Q: A tryptophan sits in a loop of this target, a cyanobacterial DUF1980 domain-containing protein. How does the 83-residue minibinder meet it?
Target sequence: MHKSLQLLQEVTKRVTGIALTEKPAIDIWQYAEPAHEEPNPYKRNILQWRRLISSVKDPLETFPGEPVDLIGFVQQTKSPEQFILARHIIRCCLADTVPLGLPVYTPHAATFTPNSWLRIQGYFAVQNIQAKATLAIIPKKIKSISQPKKRYINGVF
Starting binder: QRYDYPFRLRIAPDGRVRGARVVRRSPSDRPNRAGVEVEGPPENTRVFARISEDGRTLLVETVTPRSIYEQRIRIPEEALRLQ

This is the structural model for those sequences.
């Protein structure tokens, strides 16, 4: 299942035979800037966390205890102990946005106003939410904030 | 103007980009999305790519279990106009 899901999600791979179906190609590697590894893993935003969680074999074993410091807006769920802290992601063009979020576990989840903006400092833990083991943020500090000027995260998607 | 050119990326075992080529675009490519074919490590590595808003830079993000790598590659004029 894991390998099949990753294979389905990967950018299309193909065996490239030299010259059989090969179109003319322009090598652009000489124009590459030095690659950057992320400078500080504890400054990850919601998109970066979602990408890491989806890429790891056992995220519920890997990420508990990892600290977070995130901003986003509230999306309510059916569970009274959970809300989603979300951001809008620009995928490929200015008008192509989607919300993406992480679950936040707190007994007071239902009291947060939908679409309000929060800064949450906390850590990941595994919680049972509606009888499903879920990697969720346990908040240590929640602060109401105004909507940020930069509402969107630029996504490579 | 649409930028519909597929890219062929070579990914090293550590998840870093080690090569990039532009091939002629496919008629089926979507506008504003890079078509990407990947040669290299398949498991535990995910590759995301897009073209910058000005159409001049290929932006690649490689996600591995340990790290996220960001690679910027300028797209020269000949790759934009010569097909």
């Amino acid at each position: 299942m894991h390998k099949s899901l990753q294979l389905l999600q990967e950018v299309t791979k193909r065996v490239t035979g030299i010259a059989l179906t090969e179109k003319p190609a322009i090598d652009i590697w000489q124009y590459a800037e030095p690659a950057h590894e992320e400078p500080n893993p504890y400054k990850r935003n919601i998109l970066q966390w979602r990408r890491l969680i989806s890429s790891v074999k056992d995220p519920l074993e890997t990420f508990p205890g990892e600290p977070v410091d995130l901003i986003g807006f509230v999306q309510q769920t059916k569970s009274p102990e959970q809300f989603i802290l979300a951001r809008h992601i620009i995928r490929c063009c200015l008008a192509d946005t989607v919300p993406l979020g992480l679950p936040v576990y707190t007994p007071h989840a239902a009291t947060f106003t939908p679409n309000s903006w929060l800064r949450i400092q906390g850590y990941f833990a595994v919680q049972n939410i509606q009888a499903k083991a879920t990697l969720a943020i346990i908040p240590k500090k929640i602060k109401s904030i105004s909507q940020p000027k930069k509402r969107y995260i630029n996504g490579v998607f | 103007q649409r930028y519909d050119y597929p890219f062929r990326l070579r990914i090293a075992p550590d998840g870093r980009v080690r090569g990039a080529r532009v091939v002629r675009r496919s008629p089926s490519d979507r506008p504003n999305r890079a078509g990407v074919e990947v040669e290299g490590p398949p498991e535990n590595t995910r590759v995301f790519a897009r073209i910058s808003e000005d159409g001049r830079t290929l932006l690649v993000e490689t996600v591995t279990p340990r790290s996220i790598y960001e690679q910027r590659i300028r797209i020269p004029e000949e790759a934009l106009r010569l097909q």

A: Binder Val17, Gln71 and Ile73 gather around that residue, Trp29, while two binder strands pair with the target backbone on either side. The binder's sheet also covers target Arg51 and the tail ending in Phe157. All structures and binding changes here are computed, reflecting how a structure prediction model rates each variant's interface.

Q: What does E37N/I73L do? Binder Glu37 makes no lasting contact, while Ile73 rests against target Ile28, Trp29 and Ala32.

A: It underperforms the start in silico, and its position on the target is uncertain. Leucine branches differently from isoleucine and may fit that hydrophobic patch less well, though either mutation could be responsible.

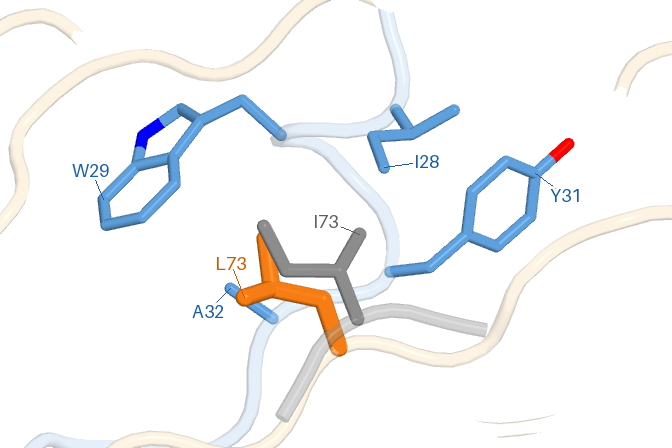
I73L beside target Ile28, Trp29, Tyr31 and Ala32, with the old side chain gray, the new one orange and the target blue. These views use one predicted model apiece and draw its polar contacts as dashes; some don't hold up in repeat predictions, and the text doesn't count them.

Q: And R50A/R74L? Arg50 touches target Val156 and hydrogen-bonds to the Gly155 backbone; Arg74 lies against target Tyr31 and pairs with its backbone.

A: The pair is predicted to be tolerated, without gain, so the start stays. Leu74 keeps the backbone bond, but the binder shifts, bringing Ala50 to target Leu8 and Arg46 to target Glu10. These new contacts may offset the losses.

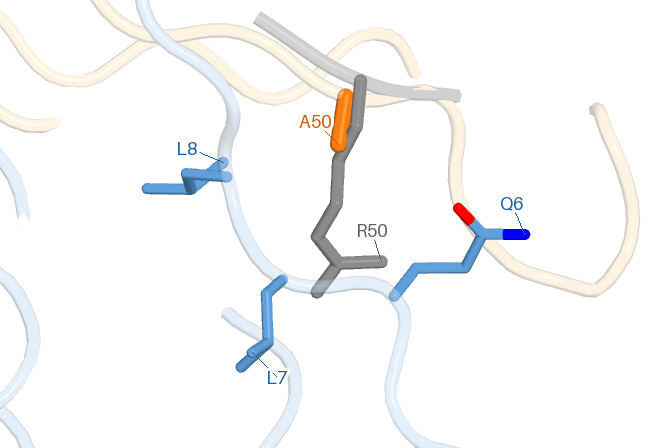
R50A near target Gln6, Leu7 and Leu8, with the old binder superimposed on the new pose.

Q: E61Q/I73R changes Glu61, which salt-bridges target Arg51 and touches Val156, along with Ile73 beside the tryptophan.

A: This is expected to reduce affinity. No reliable pose emerges, but removing a charge pair and placing a charge on a hydrophobic patch could each be costly.

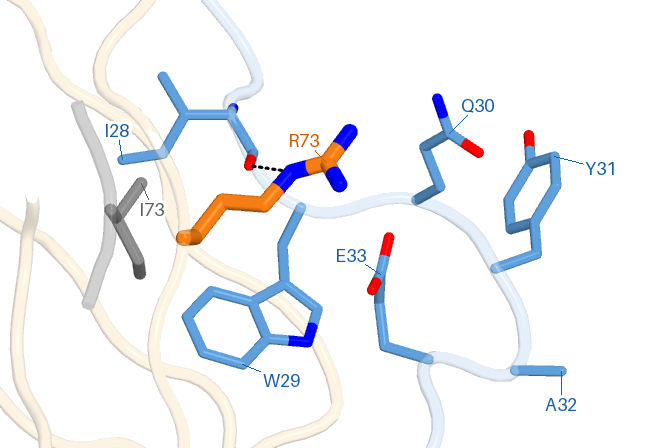
I73R and the target loop from Ile28 to Glu33.

Q: How about R24G/V36F? Arg24 only grazes target Lys23, and Val36 has no consistent partner.

A: It is computed to be roughly neutral and is not kept. Neither residue contributed much contact, which may be why, but the mutant's uncertain placement leaves doubt.

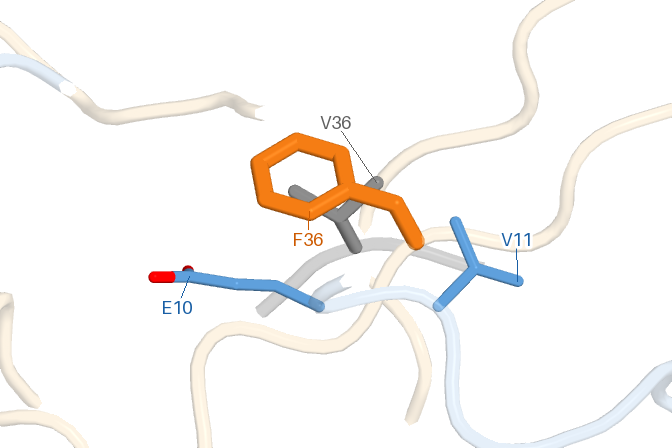
V36F with target Glu10 and Val11.

Q: In V63I/E70M, Val63 sits on target Arg51 and Leu52, and Glu70 pairs with target His36 through the backbone alone.

A: The mutant outperforms the start in silico and becomes the best design so far. Ile63 keeps both partners, while Met70 adds packing against target His36, Glu38 and Phe157. The binder shifts, Leu59 reaches Phe157 too, and Glu61 hydrogen-bonds to target Gln48. Methionine plausibly suits this aromatic neighborhood better than an acid beside Glu38, although Ile63 may share the credit.

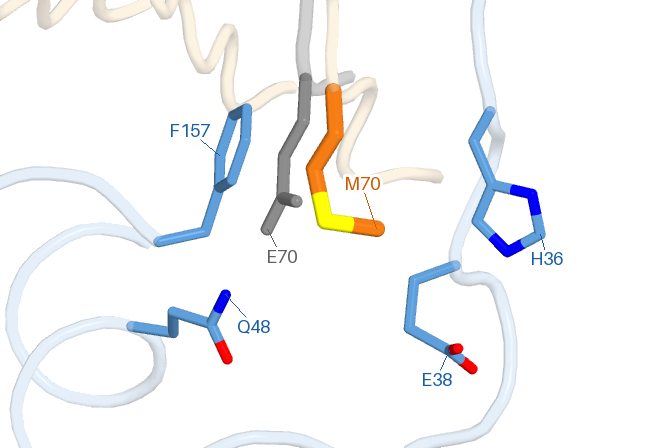
E70M among target His36, Glu38, Gln48 and Phe157.

Q: Y69P/M70L replaces that methionine and Tyr69, which leans on target Glu37.

A: It is computed to be unfavorable. In a shifted pose, Leu70 touches target Arg51 and Phe157 but loses the His36 pairing, and Pro69 only brushes target Ser54. Proline lacks a backbone NH and probably distorts this edge strand.

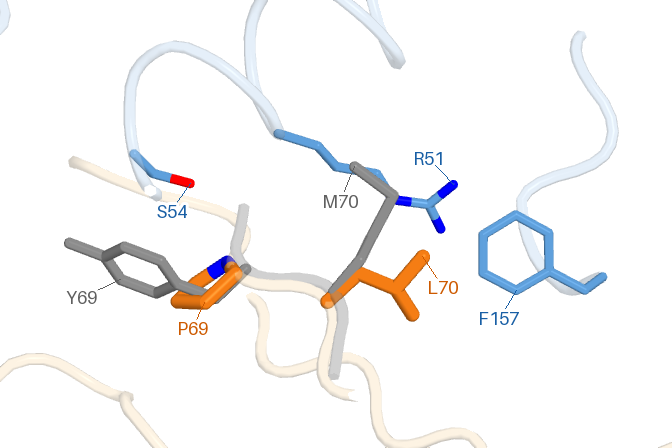
Y69P/M70L near target Arg51, Ser54 and Phe157, with the old binder overlaid on the new pose.

Q: What of A20L/P76L? Ala20 pairs with the backbone of target Ile28 and Trp29, and Pro76 nestles against target Ile28 and Tyr31.

A: It is predicted to be severely damaging, with no dependable placement. Both original residues lie against Ile28, so larger side chains may crowd it and pry the paired strands apart.

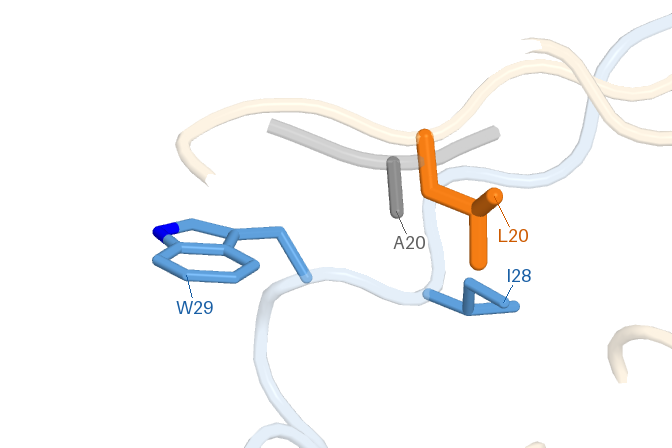
A20L beside target Ile28 and Trp29, with the mutant placed on the earlier design's pose.

Q: V17R/R50Q alters Val17, on target Trp29, and Arg50, which now touches target Asn154 and Val156 and bonds to the latter's backbone.

A: Affinity is expected to fall. Gln50 holds only Asn154, Arg17 finds no stable partner, and as the binder moves, Arg18 and Ala20 lose backbone bonds to target Trp29 and Ile28. Valine's small hydrophobic side chain may help seat that edge.

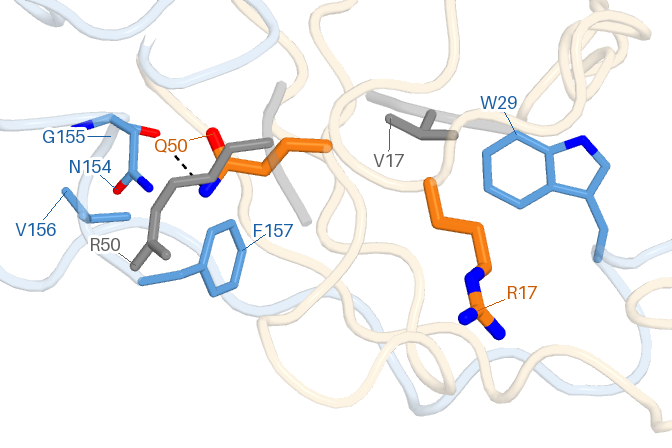
V17R/R50Q with target Trp29 and the tail from Asn154 to Phe157.

Q: And R16K/I73T? Arg16 just reaches target Glu37, while Ile73 covers target Ile28, Trp29 and Ala32.

A: This underperforms badly in silico and yields no trustworthy pose. Lysine preserves the charge, so the likelier cause is threonine, which keeps isoleucine's branching but is smaller and polar.

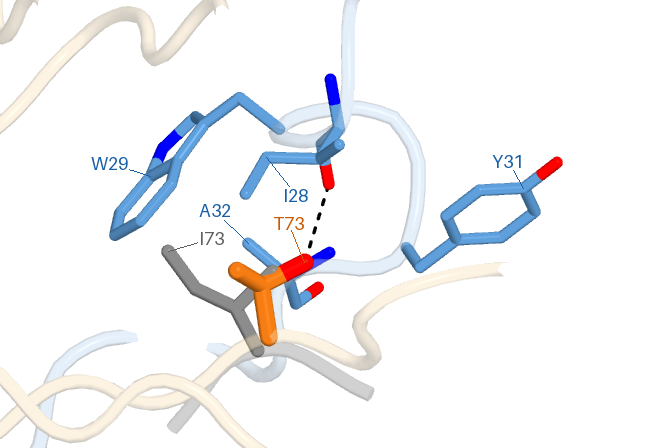
I73T facing target Ile28, Trp29, Tyr31 and Ala32.

Q: In A49D/E61A, Ala49 skims target Val156, while Glu61 bonds to target Gln48 and Arg51 and touches Phe157.

A: The combination is predicted to be damaging. Ala61 retains only Phe157, Asp49 makes no lasting contact, and the shifted binder loses Arg50's bond to Val156. Losing the salt bridge is a plausible cause, though aspartate is also a poor strand former.

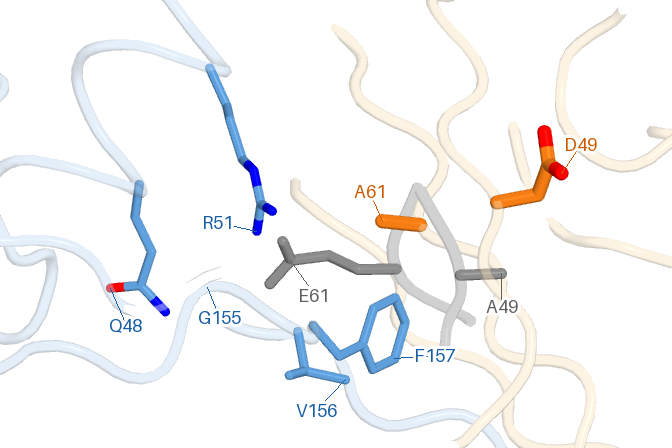
A49D/E61A near target Gln48, Arg51, Gly155, Val156 and Phe157.

Q: What happens with G19A/R21A? Gly19 lightly touches target Trp29, and Arg21 now only skirts target Ala25 through Ile28.

A: It is computed to be favorable and becomes the best design so far. Both alanines remain marginal contacts, though a shift restores Ile68's packing on target Glu38. The local contacts don't explain the gain; replacing glycine may stiffen the strand.

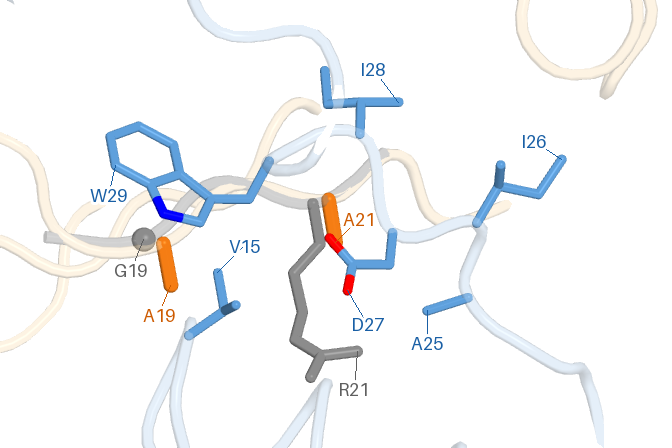
G19A/R21A alongside target Val15 and Ala25 through Trp29.

Q: A19E/E61R puts a charge at Ala19, at the fringe of target Trp29, and reverses that of Glu61, the partner of target Arg51 and Gln48.

A: A large drop in affinity is expected, and the pose is unresolved. Arg61 would face another arginine, making repulsion likely, though Glu19 may contribute.

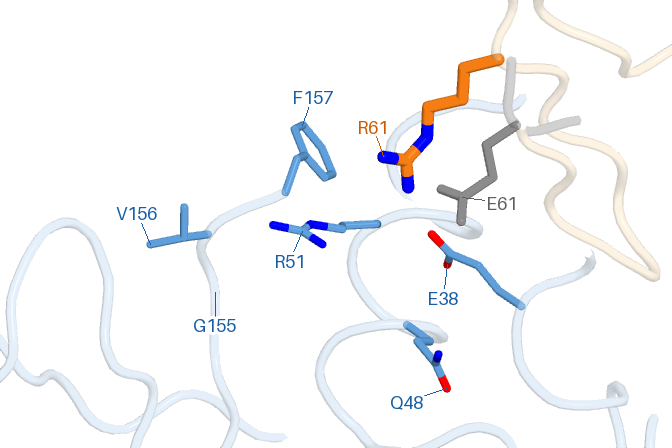
E61R amid target Glu38, Gln48, Arg51 and Gly155 through Phe157.

Q: What about P41L/R46A? Pro41 has no regular target contact; Arg46 hydrogen-bonds to target Ser54 and lies on Ser55.

A: This is predicted to be advantageous, giving a new best design so far. Leu41 stays out of contact and Ala46 hardly meets the target. However, binder Asn44 now reaches target Val56 and Lys57, and Pro65 bonds to target Arg44, while some contacts with target Glu38 lapse. Removing the long arginine may let the neighboring loops settle closer, or Leu41 may reshape its own loop.

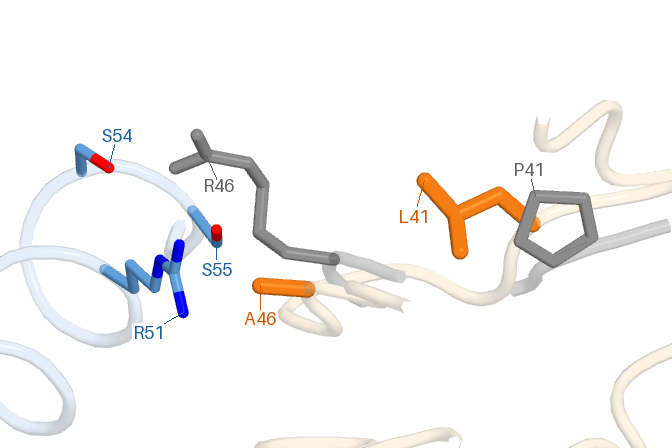
P41L/R46A with target Arg51, Ser54 and Ser55.

Q: R16Y/L82Y changes Arg16, now salt-bridged to target Glu37, and Leu82, which touches target Ile26.

A: The mutant underperforms in silico. Tyr82 adds contacts with target Lys23 and Pro24, but Tyr16 offers Glu37 only a hydrogen bond. The extra packing may not repay the lost charge pair.

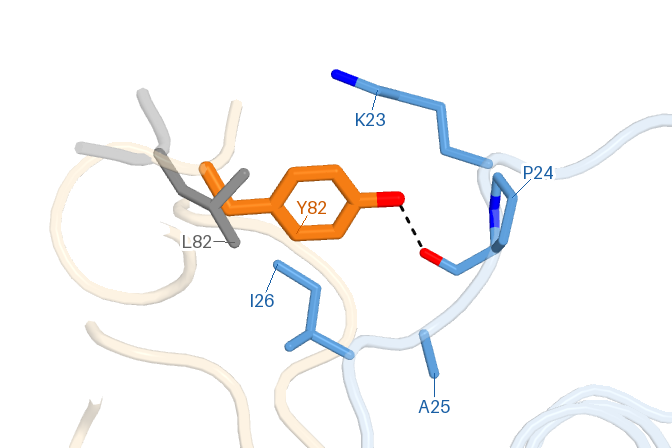
L82Y against target Lys23, Pro24, Ala25 and Ile26.

Q: And R8D/L59F? Arg8 is at the margin of target Ala25, and Leu59 rests on target Phe157.

A: It is computed to be strongly unfavorable. Phe59 touches both Val156 and Phe157, and Asp8 meets target Leu20, but the binder moves, losing Arg16's salt bridge and the hold of Val17 and Arg18 on target Trp29. Either the bulkier ring or the reversed charge might displace it.

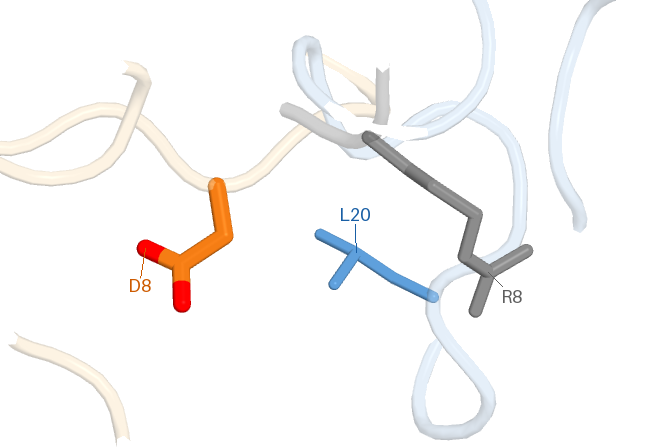
R8D near target Leu20, with the old binder superimposed on the new pose.

Q: In V22I/E61A, Val22 pairs with target Ile26 and touches Ile28, while Glu61 engages target Gln48, Arg51 and Phe157.

A: This is expected to reduce affinity sharply. Ile22 keeps valine's contacts, although binder Glu78 leaves Ile26. Ala61 again holds only Phe157, and Arg50 again loses its bond to target Val156. That recurrence suggests Glu61 helps organize the contacts with the tail.

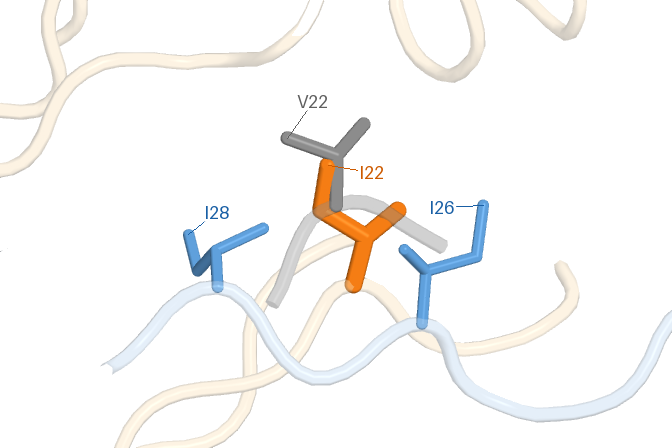
V22I next to target Ile26 and Ile28.

Q: How does A20Y/A46Y fare? Ala20 pairs with target Ile28 and Trp29, and Ala46 is barely within reach of target Arg51 and Ser55.

A: It is predicted to be highly damaging, and no convincing pose results. As with leucine, position 20 probably lacks room for a large side chain, though Tyr46 could also obstruct binding.

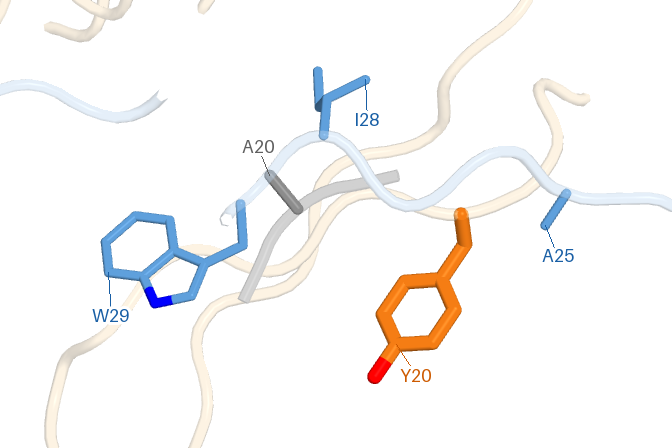
A20Y by target Ala25, Ile28 and Trp29, with the mutant placed on the earlier design's pose.

Q: And P65E/R72H? Pro65 touches target Leu52 and bonds to target Arg44; Arg72 pairs with target Glu33 and lies against it and Phe157.

A: It underperforms in silico. Both backbone bonds survive, but the side-chain packing disappears, as does Arg50's bond to target Val156. Proline's ring and arginine's reach probably fill spaces their replacements cannot.

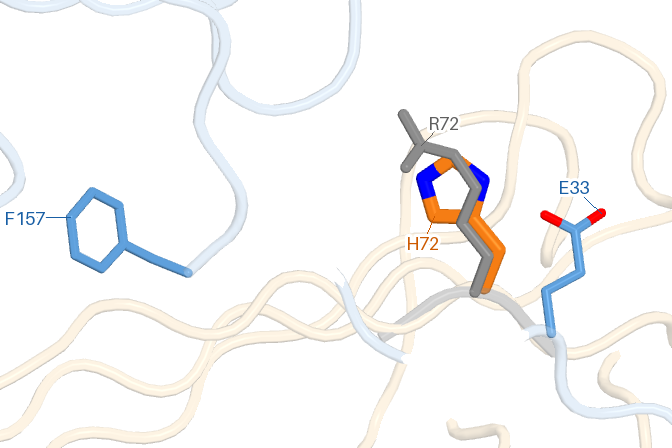
R72H with target Glu33 and Phe157.

Q: Which design is best overall?

A: The one carrying G19A/R21A/P41L/R46A/V63I/E70M, which far outperforms the start in silico and has a confidently predicted interface.
Final binder: QRYDYPFRLRIAPDGRVRAAAVVRRSPSDRPNRAGVEVEGLPENTAVFARISEDGRTLLVETITPRSIYMQRIRIPEEALRLQ

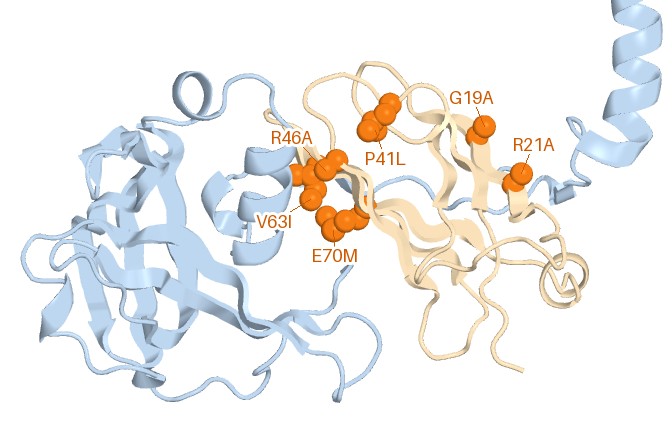
The final complex, with the target pale blue, the binder pale orange and side chains differing from the start as orange spheres.

Q: What does this target want from a binder?

A: The predictions favor two edge strands paired with its backbone: binder Ala20 and Val22 along target Ile26 to Trp29, and binder 68 to 74 along target Tyr31 to Glu38. Around target Ile28 and Trp29, they favor a small residue at 20 and hydrophobic Val17, Ile73 and Pro76. Toward the target's helix and tail, they favor acidic Glu61 opposite Arg51, nonpolar Ile63 and Pro65 on Leu52, and Leu59, Met70 and the long Arg72 around Phe157. Basic Arg16 complements target Glu37, while alanine suffices at 19, 21 and 46.

They disfavor bulk at 20, polar residues or even leucine at 73, losing the negative charge at 61, and proline within a pairing strand. Because every mutant carries two mutations, these individual preferences remain inferences.